The target was DNA-entry nuclease from Bacillales.

Target sequence: MEVQYDMQGRMKYHPDYHPNHKKPYTTKELAYICKYYGFGKVKGIALSLGRTETTIRQLVNALRKNGTFEKYKAMRDE

Starting nanobody, numbered sequentially along the chain: QVQLQESGGGLVQAGGSLRLSCAASGSTSSILGMGWYRQAPGKQREFVAISFDERLNYAGSVKGRFTISRDNAKNTVYLQMNSLEPEDTAVYYCNVDTLSRQYWGQGTQVTVSA

All structures and outcomes below were computed, and none was measured at the bench.

## Round 1: Gln102Glu

In the binder's CDR3, Gln102 rested against target Tyr36. As far as predicted binding went, Gln102Glu was detrimental, and the starting design remained the parent. The variant could not be placed reliably on the target, so there were no contacts to explain the cost of turning this amide into an acid.

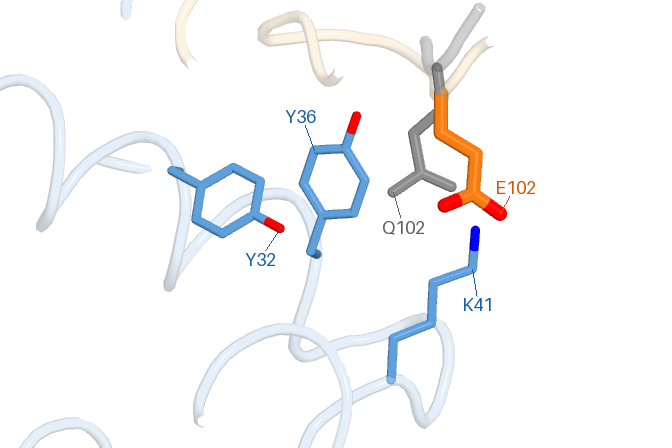
Gln102Glu is shown with target Tyr32, Tyr36 and Lys41, with the old side chain gray, the new one orange and target residues blue. Each close-up shows one of several predicted models, with close polar atoms joined by dashes; the text follows the consensus of the predictions, so the two can differ.

## Round 2: Arg55Ser + Leu99Tyr + Arg101Phe

In CDR2, Arg55 formed a salt bridge with target Glu29, hydrogen-bonded to the Pro24 backbone and touched Asn20 and Lys23. In CDR3, Leu99 nestled among target Ala31, Tyr32, Lys35, Arg76 and Asp77, while the backbone of binder Arg101 bonded to target Tyr36.

With all three changes made, the nanobody was predicted to bind far worse, and the parent was kept. No dependable pose emerged. Losing the salt bridge or crowding the leucine's site could have been responsible, but the effects were not separated.

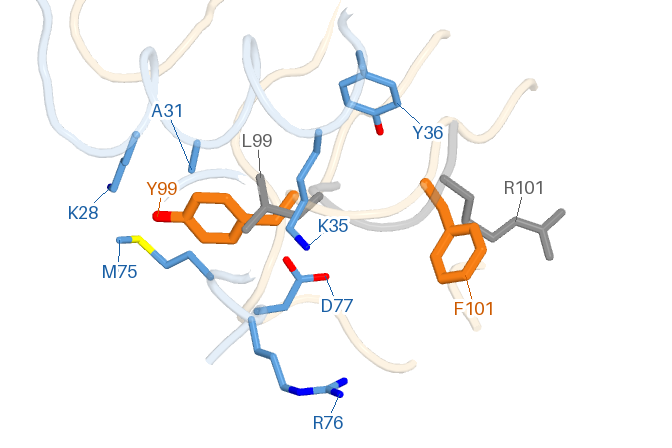
Leu99Tyr and Arg101Phe are shown with target residues including Ala31, Lys35, Tyr36 and Asp77.

## Round 3: Arg101Phe

This change was next tried alone, at a position whose only contact was the backbone hydrogen bond to target Tyr36. The computed verdict was stabilizing for binding, and the variant became the parent.

Phe101 kept that bond, and neighboring Gln102 gained one to target Lys41. The ring made no contact of its own, so the benefit was probably indirect, perhaps through loop shape or reduced positive charge.

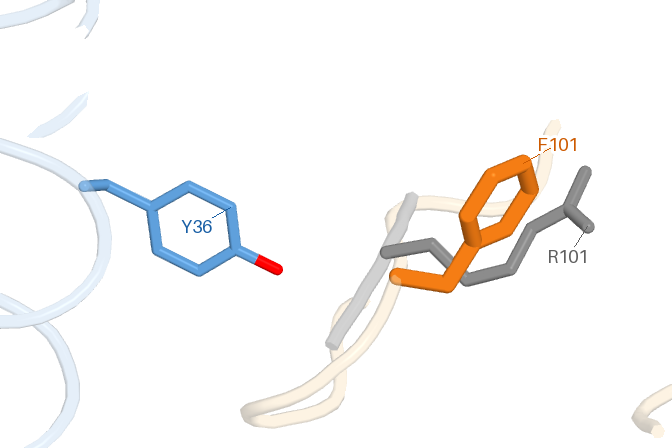
Arg101Phe is shown beside target Tyr36.

## Round 4: Asp53Glu

Asp53 in CDR2 hydrogen-bonded to target Thr26 and lay against Lys28. For predicted binding, Asp53Glu was beneficial, and it was carried forward with Arg101Phe.

Glu53 kept both contacts, although it came near the like charge of target Glu29. Its extra methylene may have let the carboxylate meet Thr26 with less strain.

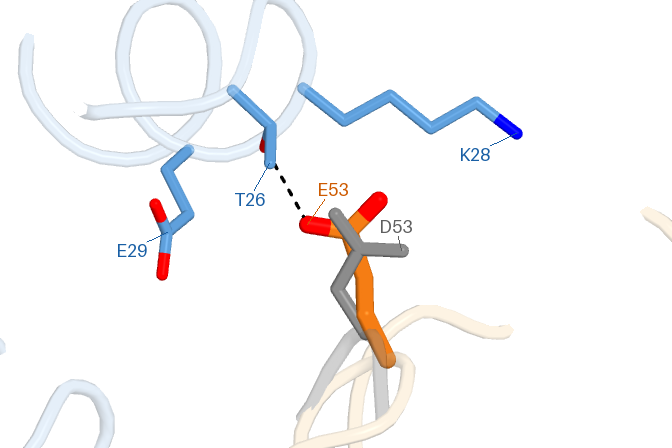
Asp53Glu is shown with target Thr26, Lys28 and Glu29.

## Round 5: Leu56Ala + Ser100Arg + Gln102Glu

Leu56 in CDR2 only grazed target Pro19. In CDR3, Ser100 hydrogen-bonded to target Asp77 through both backbone and side chain, and Gln102 engaged target Tyr36 and Lys41.

Once these changes were made, the nanobody was expected to bind much worse, so none was kept. The model found no trustworthy placement, leaving the loss unassigned to any one change.

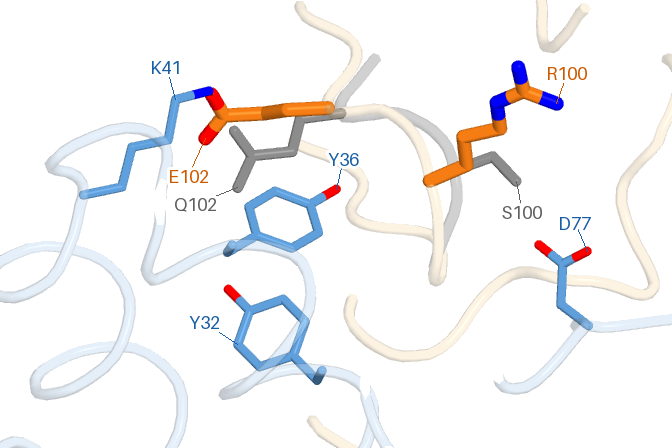
Gln102Glu and Ser100Arg are shown with target Tyr32, Tyr36, Lys41 and Asp77.

## Round 6: Gln102Glu

This change was tried singly on the current parent, where Gln102 touched target Tyr36 and hydrogen-bonded to Lys41. The modelled verdict was strongly destabilizing for binding, and the parent stood.

Glu102 formed a salt bridge with Lys41 and a backbone bond to Tyr36. However, binder Leu99 and Ser100 lost their backbone bonds to target Asp77, and binder Asn57 lost contact with target Gly50. The new charge pair may have drawn CDR3 out of position, costing more than it gained.

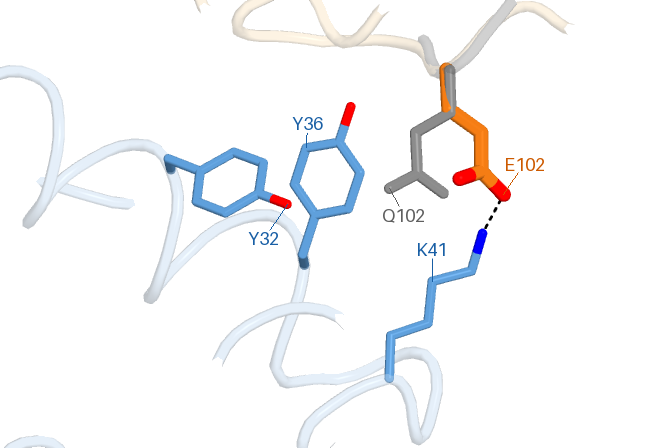
Gln102Glu is shown among target Tyr32, Tyr36 and Lys41.

## Round 7: Glu53Tyr + Asn57Tyr + Ser100Asn

Binder Glu53 bonded to target Thr26, and Ser100 to target Asp77. Asn57 in CDR2 hydrogen-bonded to target Asn20 and the Ser48 backbone while lying against Gly50.

In terms of predicted binding, the combination was highly detrimental, and it was dropped. Its pose was uncertain. Aromatic rings may have fitted poorly where smaller polar groups had made hydrogen bonds, though no change was isolated.

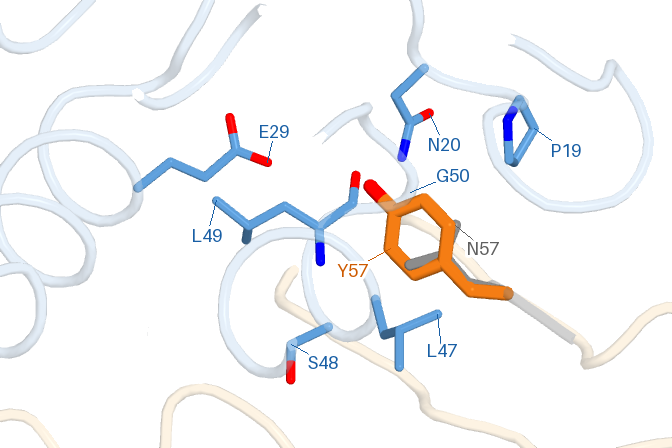
Asn57Tyr is laid onto the parent's pose, near target residues including Asn20, Ser48 and Gly50.

## Round 8: Thr98Leu

Thr98 in CDR3 met the target only through a backbone hydrogen bond to Tyr36. With leucine there, the nanobody was predicted to bind far worse, and threonine stayed.

Leu98 kept the bond and reached target Asp77. Binder Ser30 and Leu99 also gained hydrogen bonds, to target Glu78 and Tyr36 respectively. These added contacts did not explain the result; possibly the β-branched threonine supported the loop's shape.

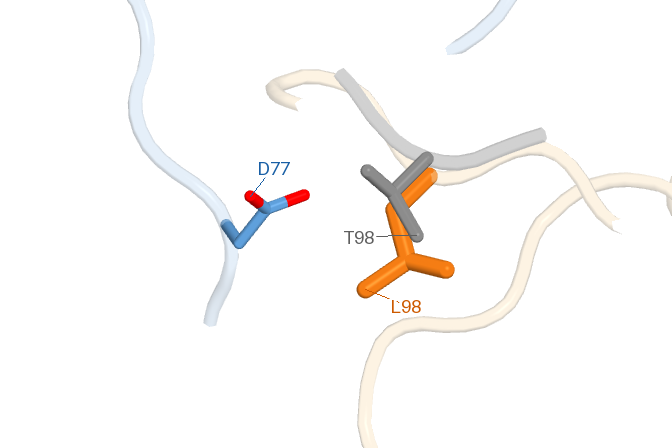
Thr98Leu is shown beside target Asp77.

## Round 9: Ser100Arg

Binder Ser100 held target Asp77 through its hydroxyl and its backbone. The computed verdict on Ser100Arg was strongly destabilizing for binding, and the parent was unchanged.

Despite its opposite charge, Arg100 made no salt bridge with Asp77. It lost both bonds and merely brushed target Tyr36, while binder Leu99 slipped away from target Met75 and Arg76. Arginine was probably too long to take over serine's close-range geometry.

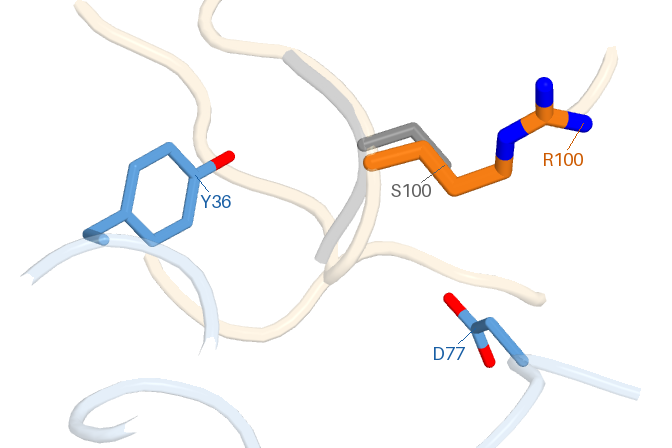
Ser100Arg is shown with target Tyr36 and Asp77.

## Round 10: Leu56Ala

Binder Leu56 lay at the rim of the interface, in marginal contact with target Pro19. As far as modelled binding went, Leu56Ala was very detrimental, and it was not adopted in this round.

Ala56 still skimmed Pro19, but binder Phe52 lost target Glu29, and binder Arg55 lost target Lys23 and its bond to the Pro24 backbone. This suggested an indirect effect on how CDR2 sat in this particular parent.

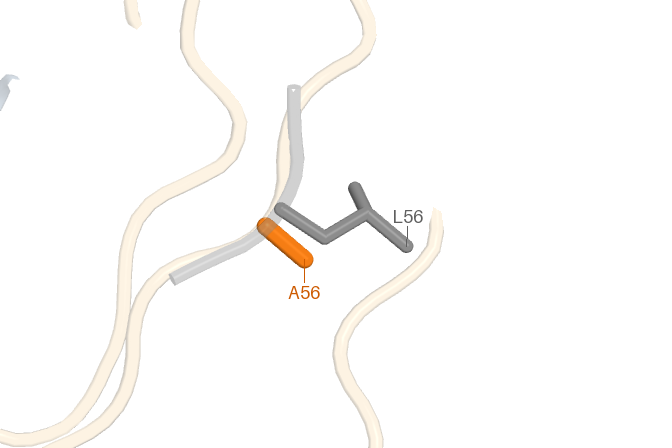
Leu56Ala is shown with no target residue close enough to be drawn.

## Round 11: Ser30Asn

Ser30 in CDR1 sat against target Asp77. With Ser30Asn made, the nanobody was expected to bind much worse, so serine was retained.

Asn30 still touched Asp77, but binder Leu99 lost target Met75 and Arg76. The larger side chain may have nudged the target's C-terminal tail away from CDR3.

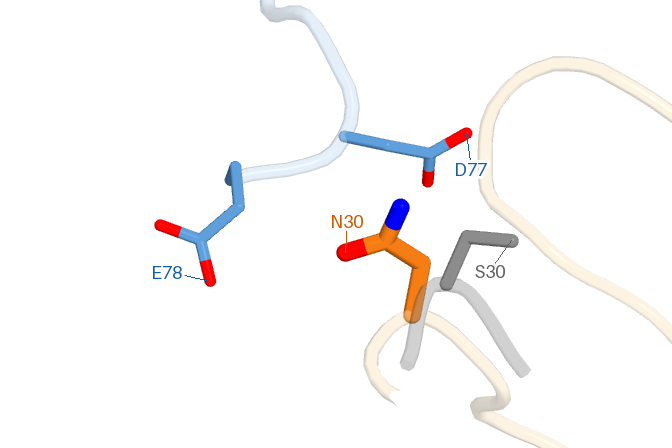
Ser30Asn is shown with target Asp77 and Glu78.

## Round 12: Leu99Asp

Binder Leu99 lay between a target helix (Ala31, Tyr32, Lys35) and the target's tail (Met75, Arg76, Asp77). The predicted verdict on Leu99Asp was severely destabilizing for binding, and the change was discarded.

No reliable pose was obtained. A short, charged side chain would likely fill this site poorly and be costly to bury beside Asp77.

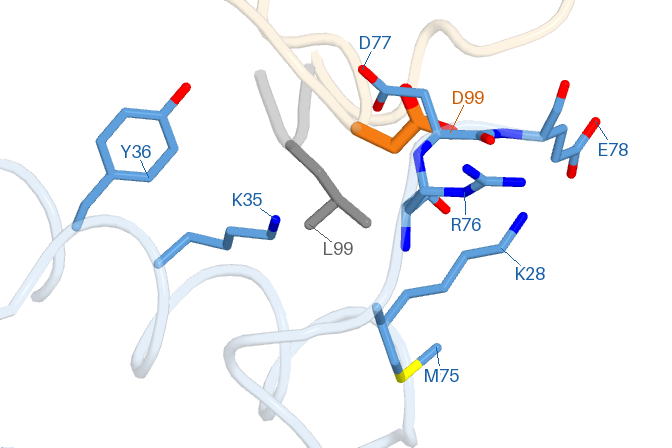
Leu99Asp is laid onto the parent's pose, near target residues including Lys35, Met75, Arg76 and Asp77.

## Round 13: Leu56Ala + Asp97Ile + Phe101Arg

Binder Leu56 grazed target Pro19, Asp97 in CDR3 touched and hydrogen-bonded to target Tyr32, and the Phe101 backbone bonded to target Tyr36. For predicted binding, this set was beneficial. It became the parent, keeping Glu53 and restoring the original Arg101.

Ile97 lay against Tyr32 without the hydrogen bond, while Ala56 and Arg101 kept their predecessors' contacts. Binder Phe52 traded target Glu29 for Ser48, and binder Gln102 gained a backbone bond to Tyr36. Binder Arg55 lost its bond to target Pro24, and Leu99 lost target Met75.

A nonpolar side chain may have suited the Tyr32 ring better than a carboxylate did. Asp97Ile was never tested alone, however, so the gain belonged to the combination, which included two choices that earlier single changes had disfavored.

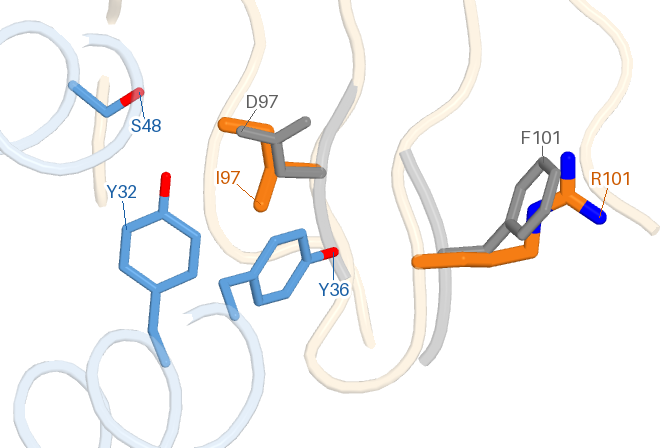
Asp97Ile and Phe101Arg are shown with target Tyr32, Tyr36 and Ser48.

## Round 14: Ala56Glu

Binder Ala56 had only a glancing contact with target Pro19. With glutamate in its place, the nanobody was predicted to bind about equally well, and alanine was kept.

Glu56 brushed target Pro19 and Asn20. Binder Arg55 regained its bond to target Pro24, Asn57 switched backbone partners from target Ser48 to Leu47, and binder Glu53 lost its bond to target Thr26. These gains and losses may have roughly cancelled.

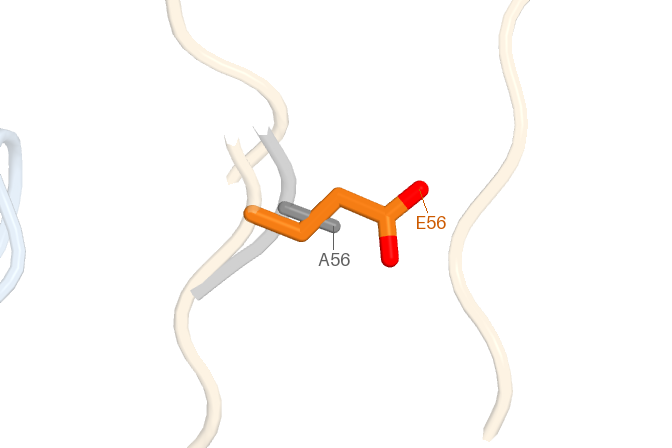
Ala56Glu is shown with no target residue near enough to be drawn.

## Round 15: Phe52Arg + Ser100Phe + Arg101Phe

Phe52 in CDR2 pressed against target Tyr32, Ser48 and Leu49. Binder Ser100 by now only skimmed target Tyr36, to which the Arg101 backbone was bonded. The computed verdict was strongly destabilizing for binding, and the parent remained.

The variant had no credible pose. Putting a charge into the phenylalanine's largely nonpolar site was a plausible cause, but the CDR3 changes could also have contributed.

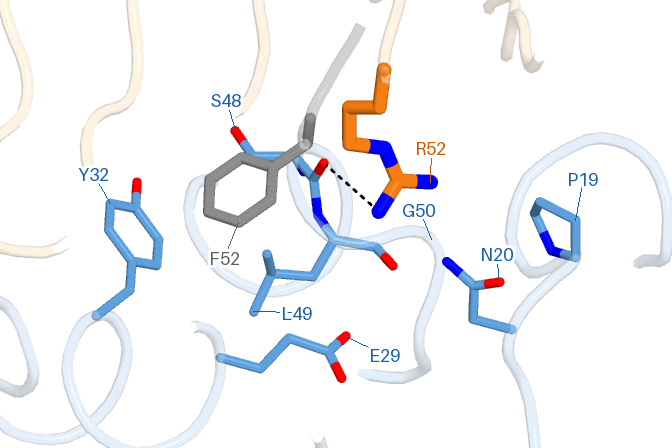
Phe52Arg is shown with target residues including Glu29, Tyr32, Ser48 and Leu49.

## Round 16: Glu53Trp

Binder Glu53 hydrogen-bonded to target Thr26, close to the like-charged Glu29. As far as predicted binding went, Glu53Trp was highly detrimental, and glutamate stayed.

Trp53 gave up the bond and leaned on target Lys28. Binder Ile97 gained target Tyr36, but binder Leu32 lost Lys28 and Phe52 lost target Ser48. The bulky ring probably displaced its neighbors, outweighing any relief of charge repulsion.

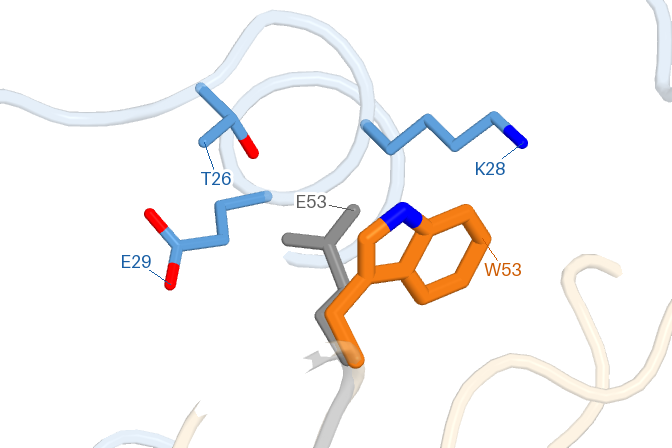
Glu53Trp is shown with target Thr26, Lys28 and Glu29.

## The final design and what the target favored

The best design came from round 13. It differed from the start by Asp53Glu + Leu56Ala + Asp97Ile and was predicted to bind far better, with moderate confidence in its modelled interface.

Final sequence: QVQLQESGGGLVQAGGSLRLSCAASGSTSSILGMGWYRQAPGKQREFVAISFEERANYAGSVKGRFTISRDNAKNTVYLQMNSLEPEDTAVYYCNVITLSRQYWGQGTQVTVSA

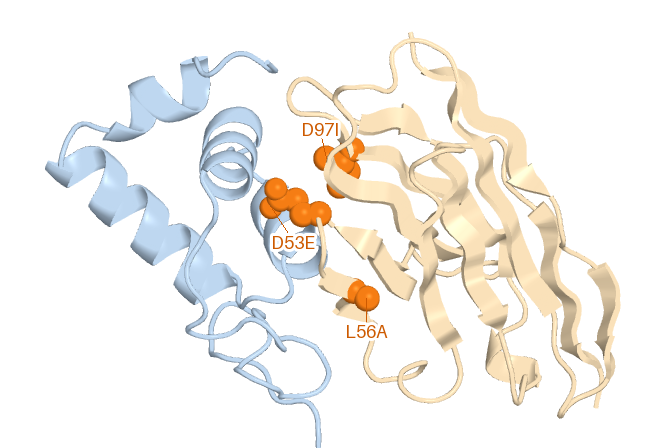
The final complex is shown with the target pale blue, the binder pale orange and the side chains of Asp53Glu, Leu56Ala and Asp97Ile as orange spheres.

The predictions favored a nonpolar cluster around target Tyr32, formed by binder Phe52, Ile97 and Leu99. Beside it, binder Leu32 covered target Lys28, and framework Phe47 and Ile50 met target Leu47 and Ser48.

Around that cluster, the favored design used polar side chains: glutamate at binder position 53 for target Thr26, arginine at 55 for target Glu29, asparagine at 57 for target Asn20 and Ser48, and lysine at 63 for target Asp16. CDR3 held target Tyr36 through the backbones of Thr98, Arg101 and Gln102, and small serines were preferred at binder positions 30 and 100. The side chains at 56 and 101 made little direct contact, and their effects appeared to depend on the surrounding sequence.

The predictions disfavored an acid at binder position 99 or 102, tryptophan at 53, leucine at 98, arginine at 100 and asparagine at 30. Replacements of Phe52, Arg55 and Asn57 also fared badly, though they were tested only in combinations. An added salt bridge or extra contacts did not by themselves improve predicted binding.